Target, a bacterial thioredoxin-dependent peroxiredoxin (possibly one domain of it): MEGKKAPTFTTIDQHGNQVSLADLQGKQVLLYFYPKDMTSGCTVEANGFEDLYDKFKKMNTEILAVSRDSQTSHQKFCEKEGLTFPILVDEDGSITETYGVWKEKSMYGKKYMGISRESFLIDESGVIIKHWDTVKPANHPQEVLDYLKELK
Starting binder, a nanobody (VHH): QVQLVESGGGLVQAGDSLRLSCAASGLTFDDVALGWFRQAPGREREFVASISDYEHIMYGTDSVKGRFAISRDNAKNTMYLQMNSLKPEDTAVYYCAAEEEIRPGIKTVYWGQGTQVTVSS

Predicted complex (target, then binder):
Amino acid sequence: MEGKKAPTFTTIDQHGNQVSLADLQGKQVLLYFYPKDMTSGCTVEANGFEDLYDKFKKMNTEILAVSRDSQTSHQKFCEKEGLTFPILVDEDGSITETYGVWKEKSMYGKKYMGISRESFLIDESGVIIKHWDTVKPANHPQEVLDYLKELK
Amino acid sequence: QVQLVESGGGLVQAGDSLRLSCAASGLTFDDVALGWFRQAPGREREFVASISDYEHIMYGTDSVKGRFAISRDNAKNTMYLQMNSLKPEDTAVYYCAAEEEIRPGIKTVYWGQGTQVTVSS
Repeated sequence: MEGKKAPTFTTIDQHGNQVSLADLQGKQVLLYFYPKDMTSGCTVEANGFEDLYDKFKKMNTEILAVSRDSQTSHQKFCEKEGLTFPILVDEDGSITETYGVWKEKSMYGKKYMGISRESFLIDESGVIIKHWDTVKPANHPQEVLDYLKELK
Repeated sequence: QVQLVESGGGLVQAGDSLRLSCAASGLTFDDVALGWFRQAPGREREFVASISDYEHIMYGTDSVKGRFAISRDNAKNTMYLQMNSLKPEDTAVYYCAAEEEIRPGIKTVYWGQGTQVTVSS
């Protein structure tokens, strides 16, 4: 997907505010996908992005997180962890499917469907300039920030 | 060195509950799928339950699903199996397992030494 225009979407965040990717042209967007609210790895990743959020904003970069959890679940997650960036609702799965992150996974040889932990950096014109298809939650927020600094 | 150590086994009566624990050293649970397996004498090791790094849960049978609950506490590097309404058929050595993806599509499984659970009628 690198070098291609990011598929557009319109949905709501944890507060019911409408978020459209097209309306964010002029900013860089870090769009990241995570499997499930309030789980250990997803919490570590979200807290890491929150800790660095002021630095992202100073670099003209918005953070958008996506899972298939409900708006109510996102509200609870954000209240519990003190998260302030938009966490987008994708209950129908259209965003996760369009971005190709709804994937077959396995544990102990047993298959199931789930969200692959992946991130997309979208430039000011709406083009995907970096795709992380293998994310380690603890390291990833700093990894993204370091990448943005190298672009300067 | 990765080590997984089970605890909480013992002798109980049918209908009782037990909570098994699995503590790890040499491996952090943050990105690891965890599982419980069991083996009765003369039988093959049987899948009981698993929990992914983002807490997707699978159970081996519908009977286990209604009675057992797997959970994880990554801050304590510990996994649990709550076993309710125990039956004599649940008698086995219970093994903790950790599955790590070492390369894309390539996984290795670490095993504990096991803890005995005996359910008398």

Peroxiredoxins are enzymes that use a reactive cysteine to break down peroxides. Structures and binding effects on this page are all computed; nothing here has been measured in a laboratory. Residues are numbered sequentially along each chain as shown, so antibody numbering schemes do not apply.

The site on the target combines a strand segment (Lys105, Ser106, Met107, Lys110, Lys111, Tyr112), the loop residues Tyr108 and Gly109 within it, and a neighbouring patch of Pro35, Lys36, Thr39, Ser40 and Cys42, with Arg117 close by. It offers greasy and aromatic surface, exposed backbone and several positive charges.

In the starting model, the binder's Ala33, Gly35, Ala97 and Glu99 make backbone hydrogen bonds to target Tyr108. CDR2 lies over Met107, Tyr112 and the Pro35–Thr39 side, and binder Lys107 hydrogen-bonds to Ser106. Each mutant below is built from the working design, the best so far, and compared with it.

## Trial 1: Gly35→Ser, Val109→Tyr

Gly35, in CDR1, makes a backbone hydrogen bond to the target's Tyr108. Val109, in CDR3, rests against the same tyrosine. The swaps give Gly35 a small polar side chain and turn Val109 into a large aromatic.

The predicted effect is strongly negative, and the working design stays as it is. The model does not settle on a reliable pose, so no new contacts can be read. Added bulk on both sides of Tyr108 may be the problem, but the two swaps cannot be separated.

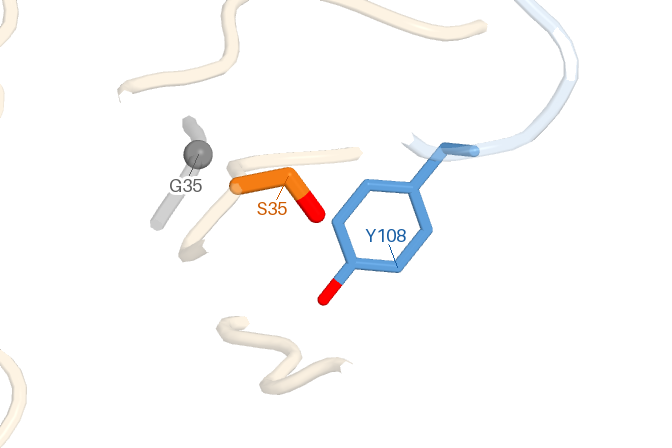
Close-up of Gly35→Ser, with target Tyr108 in blue, the old side chain in gray and the new one in orange. Throughout, dashed lines are the polar contacts of just the one model drawn; only those that persist from model to model count as bonds in the text.

## Trial 2: Asp31→Val, Glu55→Pro

Asp31, in CDR1, only grazes the target's Lys136 and Pro137. Glu55, in CDR2, sits against Thr39. One swap replaces a charge with a small greasy side chain; the other brings in a rigid proline.

This mutant is expected to be a much weaker binder and is not carried forward. Val31 now just brushes Gly41, and Pro55 moves to Lys36. Binder Asp30 gains contact with Ser40, while Tyr54 loses its hydrogen bond to Tyr112. Proline's stiffness may disturb CDR2 next door, though Asp31→Val could also contribute.

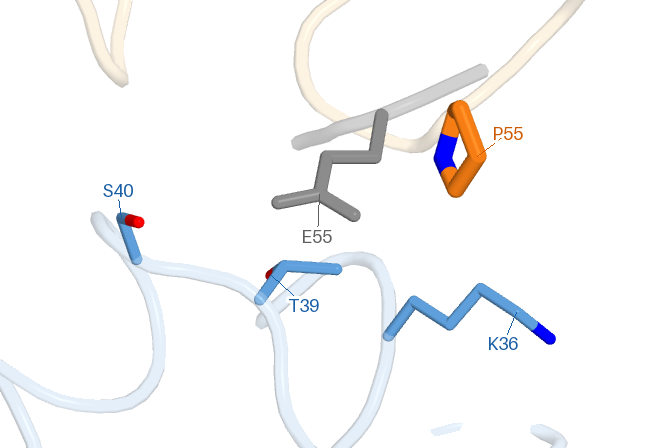
Close-up of Glu55→Pro, with target Lys36, Thr39 and Ser40.

## Trial 3: Leu34→Trp, Glu55→Leu

Leu34, in CDR1, has only marginal contact with target Tyr108. Glu55 again starts against Thr39. The swaps enlarge the first side chain and replace the second, charged one with a greasy one.

Here the predicted effect is positive, and both swaps enter the working design. The listed contacts hardly change: Trp34 still has only a slight touch on Tyr108, and Leu55 still covers Thr39. Leucine avoids the cost of burying glutamate's charge, which may help, but the gain belongs to the pair.

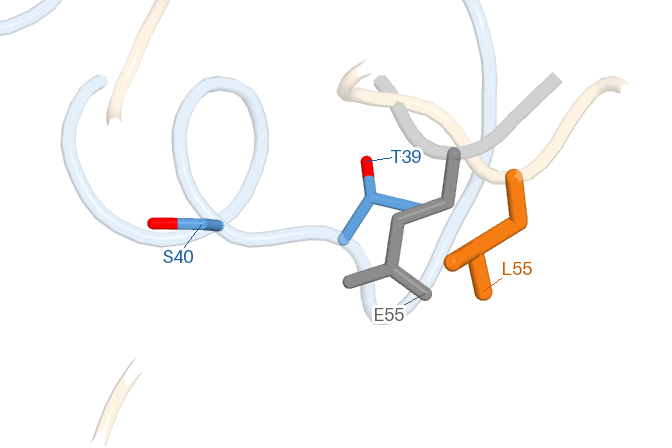
Close-up of Glu55→Leu, with target Thr39 and Ser40.

## Trial 4: Gly35→Gln, Tyr54→Phe

Gly35 holds its backbone hydrogen bond to Tyr108. Tyr54, in CDR2, lies against the target's Pro35, Thr39, Lys105 and Tyr112, and also hydrogen-bonds to Tyr112. The swaps put a long polar side chain at 35 and remove the hydroxyl at 54.

The mutant is expected to be a far weaker binder, so the working design is unchanged. No trustworthy pose emerges, and the fate of either contact is unknown. Glutamine's bulk where glycine had no side chain is a plausible cause; the lost hydroxyl is another.

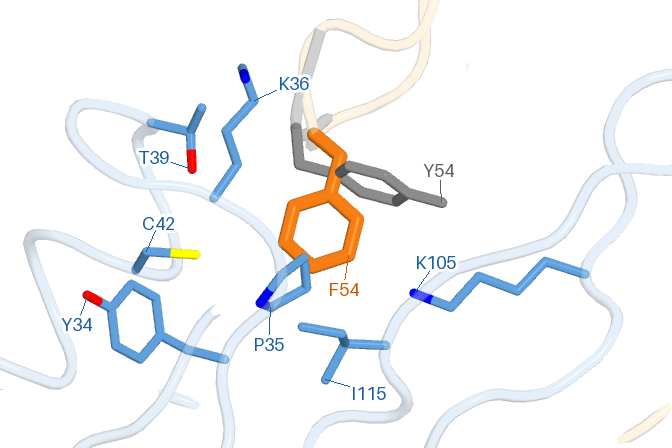
Close-up of Tyr54→Phe, the mutant laid onto the earlier pose, with target Tyr34, Pro35, Lys36, Thr39, Cys42, Lys105 and Ile115.

## Trial 5: Tyr54→Leu, His56→Tyr

Tyr54 has the same broad contacts as before, including the hydrogen bond to Tyr112. His56, also in CDR2, packs against Tyr112. The swaps remove the aromatic ring at 54 and place a larger one at 56.

A weaker binder is expected, and neither swap is kept. Leu54 retains only Pro35, whereas Tyr56 keeps Tyr112 and adds Met107. The gain at 56 does not appear to make up for the ring and hydrogen bond lost at 54.

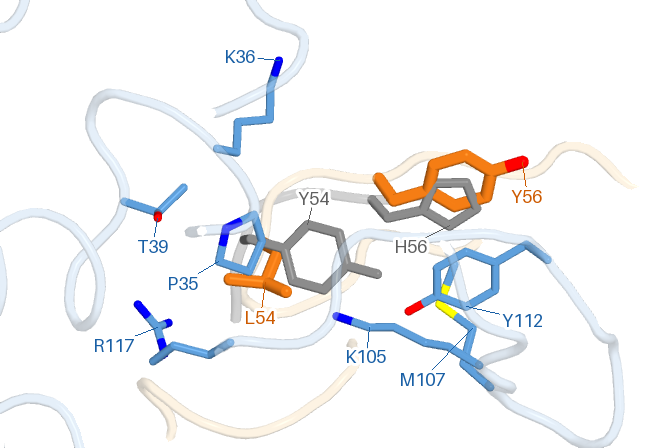
Close-up of Tyr54→Leu and His56→Tyr, with target Pro35, Lys36, Thr39, Lys105, Met107, Tyr112 and Arg117.

## Trial 6: Ser50→Leu, Lys107→Gly

Ser50, in CDR2, nestles against the target's Met107 and Tyr108. Binder Lys107, in CDR3, hydrogen-bonds to both the backbone and the side chain of Ser106. The swaps enlarge the first residue and strip the second of its side chain.

The predicted effect is strongly negative; the working design stands. The whole pose shifts. Leu50 keeps Met107 but leaves Tyr108, Gly107 has no steady contact, and the backbone hydrogen bonds from Ala33 and Gly35 disappear. Ser52 moves from Met107 to Tyr112, and binder Trp111 reaches Tyr108. Glycine cannot replace lysine's side-chain hydrogen bonds, which probably accounts for part of the loss.

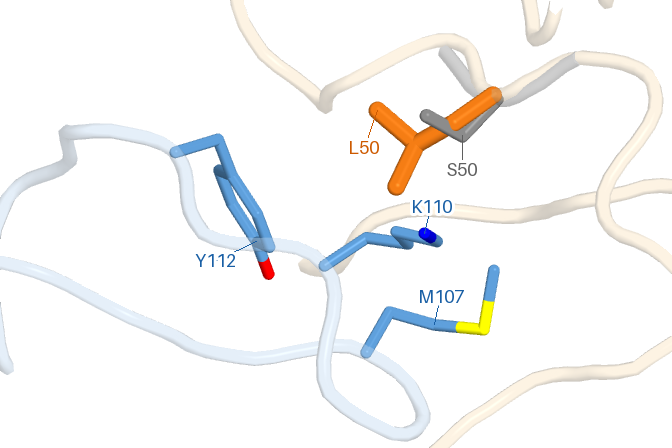
Close-up of Ser50→Leu, the old binder laid onto the new pose, with target Met107, Lys110 and Tyr112.

## Trial 7: Leu55→Val, Glu99→Met

Leu55 covers Thr39. Glu99, in CDR3, touches Met107 and Tyr108, and hydrogen-bonds to Tyr108 through its own backbone and to Tyr108's backbone through its side chain. The swaps shorten one greasy residue and replace the acid with an uncharged one.

This mutant is expected to bind much more weakly and is dropped. Its pose is too uncertain to show what replaces the old contacts. Methionine cannot supply glutamate's side-chain hydrogen bond, a likely cost, although Leu55→Val is not cleared.

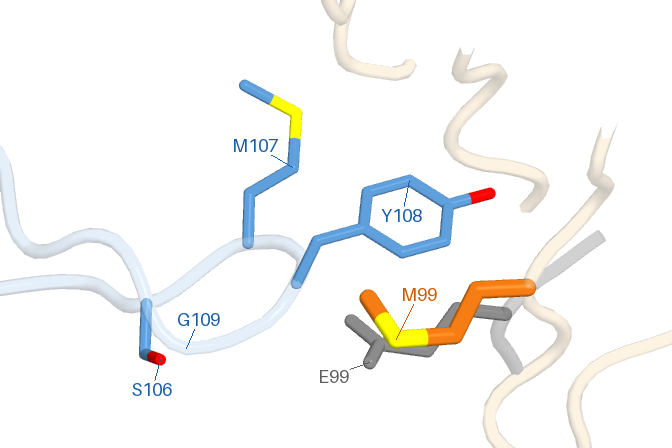
Close-up of Glu99→Met, with target Ser106, Met107, Tyr108 and Gly109.

## Trial 8: Ala33→Arg, Ser50→Val

Ala33, in CDR1, sits on Met107 and makes a backbone hydrogen bond to Tyr108. Ser50 touches the same two target residues. The swaps add a long, positively charged side chain and a small greasy one.

The predicted effect is neutral, so the working design keeps Ala33 and Ser50. Every listed contact at both positions survives, including the backbone hydrogen bond from Arg33. That fits the flat result, though opposing effects could also cancel.

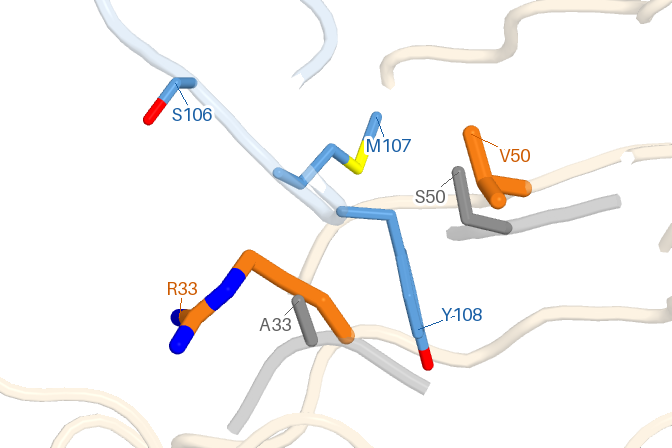
Close-up of Ala33→Arg and Ser50→Val, with target Ser106, Met107 and Tyr108.

## Trial 9: Ser50→Met, Ser52→Leu

Ser50 contacts Met107 and Tyr108, and Ser52, a CDR2 neighbour, also rests on Met107. Both swaps replace a small polar side chain with a larger greasy one.

A much weaker binder is expected, and the working design remains. The model gives no dependable pose. Two bulkier side chains may crowd the space beside Met107, despite their matching greasy character.

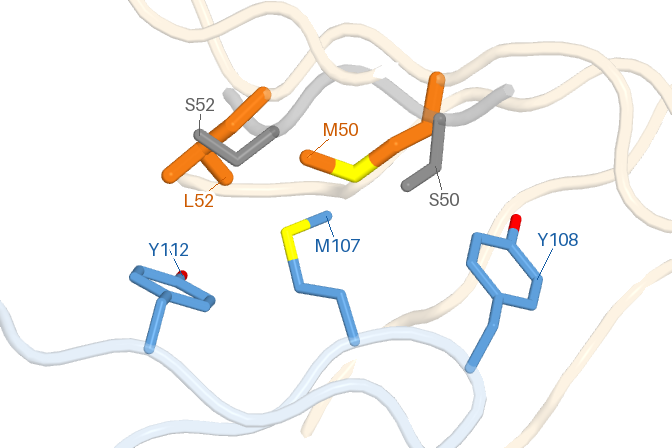
Close-up of Ser50→Met and Ser52→Leu, with target Met107, Tyr108 and Tyr112.

## Trial 10: Gly35→Phe, Leu55→Asn

Gly35 makes its backbone hydrogen bond to Tyr108, and Leu55 covers Thr39. The swaps put a large aromatic at 35 and a polar amide at 55.

The predicted effect is again strongly negative, and nothing is carried forward. The binding pose cannot be trusted, so both new side chains go unread. Phenylalanine's size at a glycine position is the simpler suspect, but losing leucine's greasy surface may add to it.

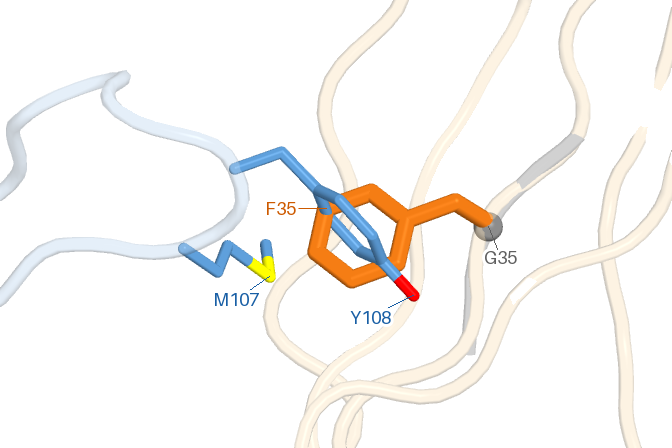
Close-up of Gly35→Phe, the mutant laid onto the earlier pose, with target Met107 and Tyr108.

## Trial 11: Asp53→Ser, Ala97→Ile

Asp53, in CDR2, lightly touches Thr39 and Ser40. Ala97, in CDR3, packs against Tyr108 and makes a backbone hydrogen bond to it. The swaps remove a charge and enlarge a small greasy residue.

The mutant is expected to be a far weaker binder, leaving the working design in place. Ser53 still grazes Thr39, and Ile97 keeps both its contacts. Elsewhere, Glu99 loses Met107 and Val109 loses Tyr108. Isoleucine's extra bulk may unsettle CDR3, but Asp53→Ser came with it.

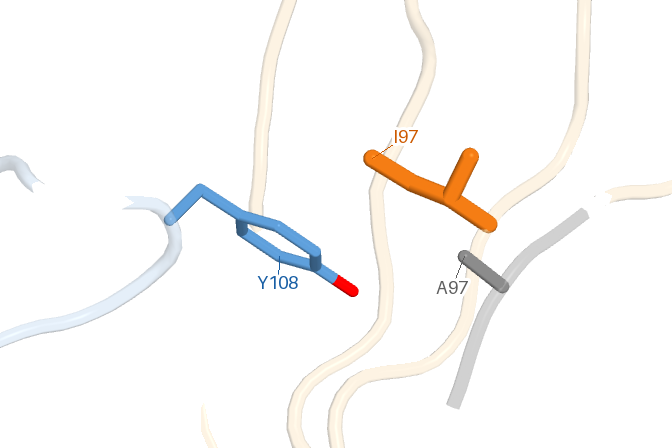
Close-up of Ala97→Ile, with target Tyr108.

## Trial 12: Asp53→Asn, Tyr54→Phe

Asp53 grazes Thr39 and Ser40. Tyr54 lies on Pro35, Thr39, Lys105 and Tyr112, with its hydrogen bond to Tyr112. The swaps neutralize the acid and remove the tyrosine's hydroxyl while keeping the ring.

This mutant is expected to be a stronger binder, and both swaps join the working design. Asn53 still skims Thr39. Phe54 gives up the Tyr112 hydrogen bond and settles on Pro35, Lys36 and Cys42. A ring without a hydroxyl probably suits this less polar pocket, but the credit is shared with Asn53.

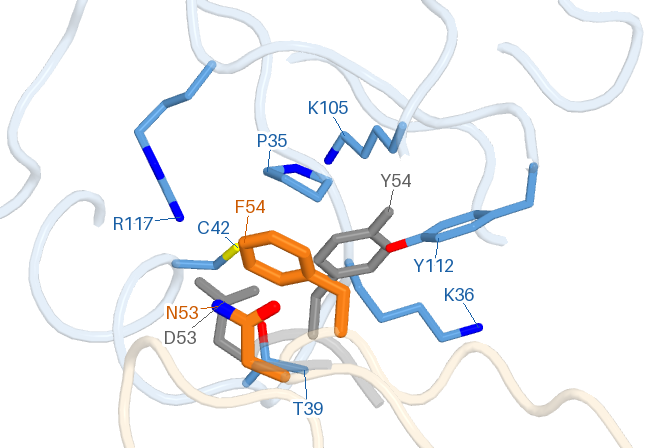
Close-up of Tyr54→Phe and Asp53→Asn, with target Pro35, Lys36, Thr39, Cys42, Lys105, Tyr112 and Arg117.

## Trial 13: Ser50→Ile, Met58→Glu

Ser50 touches Met107 and Tyr108. Met58, in CDR2, spans Met107, Lys110 and Tyr112. The swaps introduce a branched greasy residue and an acid.

The predicted effect is strongly negative, and the working design is kept. Ile50 holds its old contacts and adds Lys110, but Glu58 barely meets its three former partners. His56 gains Met107, while binder Lys107 loses its hydrogen bond to Ser106's side chain. An acid is a poor stand-in for methionine's greasy packing, and a nearby lysine does not seem to rescue it.

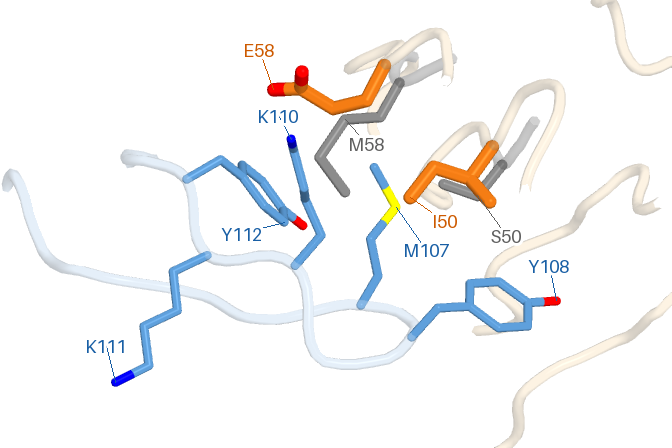
Close-up of Ser50→Ile and Met58→Glu, with target Met107, Tyr108, Lys110, Lys111 and Tyr112.

## Trial 14: Ser52→Met, Ala98→Met

Ser52 sits on Met107. Ala98, in CDR3, makes only light contact with Tyr108. Both swaps put a long, flexible greasy side chain where a small one was.

A much weaker binder is expected, and neither methionine is retained. With no secure pose, their contacts remain unknown. Extra bulk in one or both loops is a reasonable explanation, not an established one.

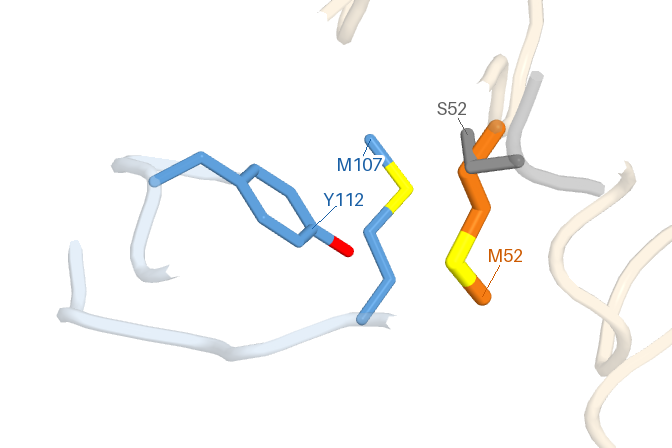
Close-up of Ser52→Met, with target Met107 and Tyr112.

## Trial 15: Gly35→Tyr, Met58→Tyr

Gly35 makes its backbone hydrogen bond to Tyr108, and Met58 packs across Met107, Lys110 and Tyr112. Each swap installs a large aromatic with a hydroxyl.

The mutant is expected to bind far more weakly, so the working design holds. The predicted pose is unreliable. Tyrosine adds considerable bulk at 35 and replaces a flexible side chain with a rigid ring at 58; either could be responsible.

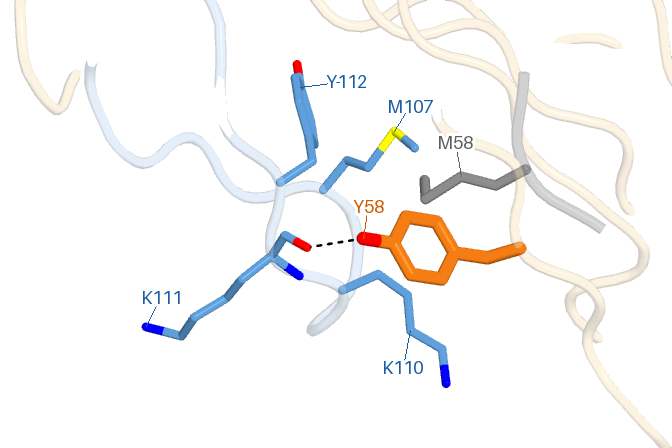
Close-up of Met58→Tyr, with target Met107, Lys110, Lys111 and Tyr112.

## Trial 16: Ser50→Glu, Ser52→Tyr

Ser50 touches Met107 and Tyr108; Ser52 touches Met107. The swaps replace these small neighbours with an acid and a large aromatic.

The predicted effect is strongly negative, and both serines stay. No firm pose is available to show new contacts. A charge beside greasy Met107 and a bulky ring next to it are both plausible liabilities.

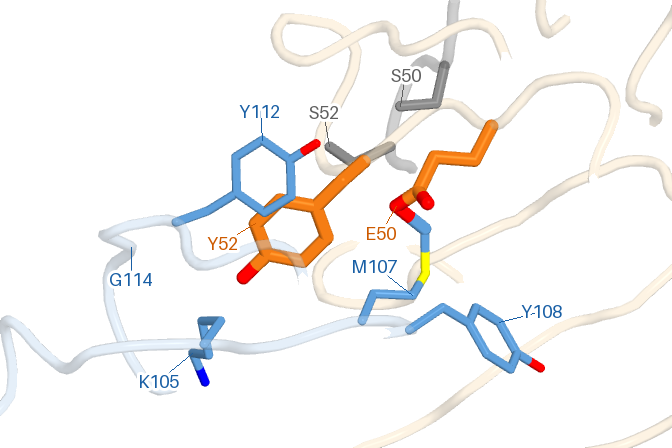
Close-up of Ser50→Glu and Ser52→Tyr, with target Lys105, Met107, Tyr108, Tyr112 and Gly114.

## Trial 17: Ser50→Gly, Leu55→Trp

Ser50 contacts Met107 and Tyr108, while Leu55 covers Thr39. The swaps remove one small side chain and greatly enlarge the other.

A far weaker binder is expected, and the working design does not change. Gly50 only skims Met107. Trp55 keeps Thr39 and adds Lys36, but Phe54 leaves Lys36 and Cys42 for Lys105. Ser52 gains packing and a hydrogen bond with Tyr112. The large tryptophan may displace Phe54, though the loss at 50 could matter as much.

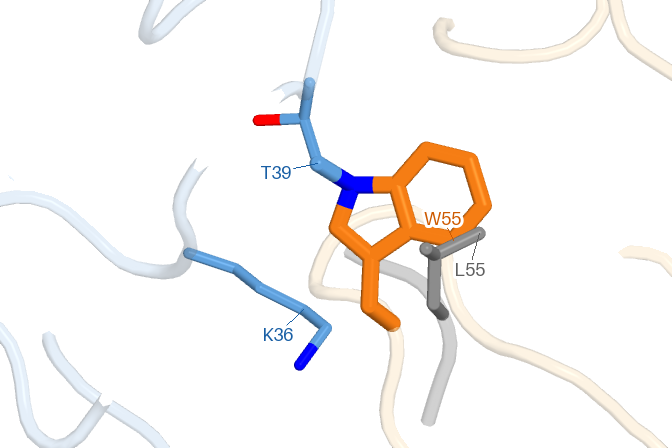
Close-up of Leu55→Trp, with target Lys36 and Thr39.

## The best design

The best design is the one set in trial 12, carrying Leu34→Trp, Asp53→Asn, Tyr54→Phe and Glu55→Leu. It is expected to be a much stronger binder than the start, with a confidently modelled interface: QVQLVESGGGLVQAGDSLRLSCAASGLTFDDVAWGWFRQAPGREREFVASISNFLHIMYGTDSVKGRFAISRDNAKNTMYLQMNSLKPEDTAVYYCAAEEEIRPGIKTVYWGQGTQVTVSS

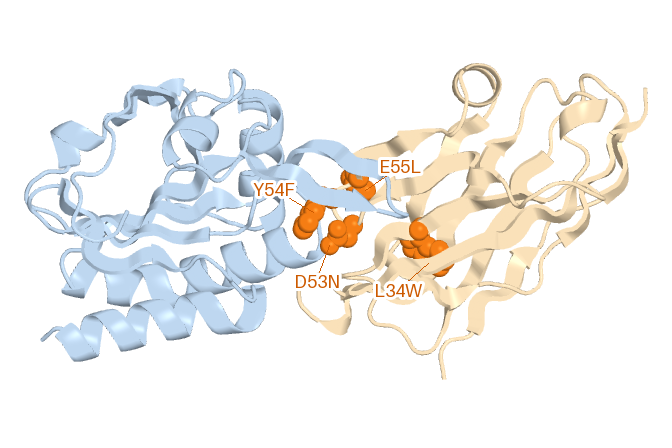
The whole final complex, with the target in pale blue, the binder in pale orange and the side chains that differ from the start as orange spheres.

## What this target wants from a binder

Tyr108 is the anchor. The predictions favor keeping Gly35 and its backbone hydrogen bond: serine, glutamine, phenylalanine and tyrosine all accompany large losses, though always with a second swap. Ala33 and Ala97 also bond through their backbones. Arginine is tolerated at 33; isoleucine at 97 is doubtful.

Beside Met107, small residues look safest. At 50, serine and valine serve equally well in the pairs tried, while larger, charged or absent side chains appear only in losing pairs. At 52, leucine, methionine and tyrosine all do too. Met58 is best left greasy and flexible, since glutamate and tyrosine both coincide with large losses.

Toward Pro35, Lys36 and Cys42, position 54 wants an aromatic ring, with phenylalanine favored alongside Asn53. Leucine at 55 suits Thr39; proline, valine, asparagine and tryptophan there all come with losses. In CDR3, Glu99 and Lys107 are worth keeping for their side-chain hydrogen bonds to Tyr108's backbone and to Ser106. Above all, avoid adding bulk around Tyr108 and Met107. Because every mutant carries two swaps, these remain leads to test singly.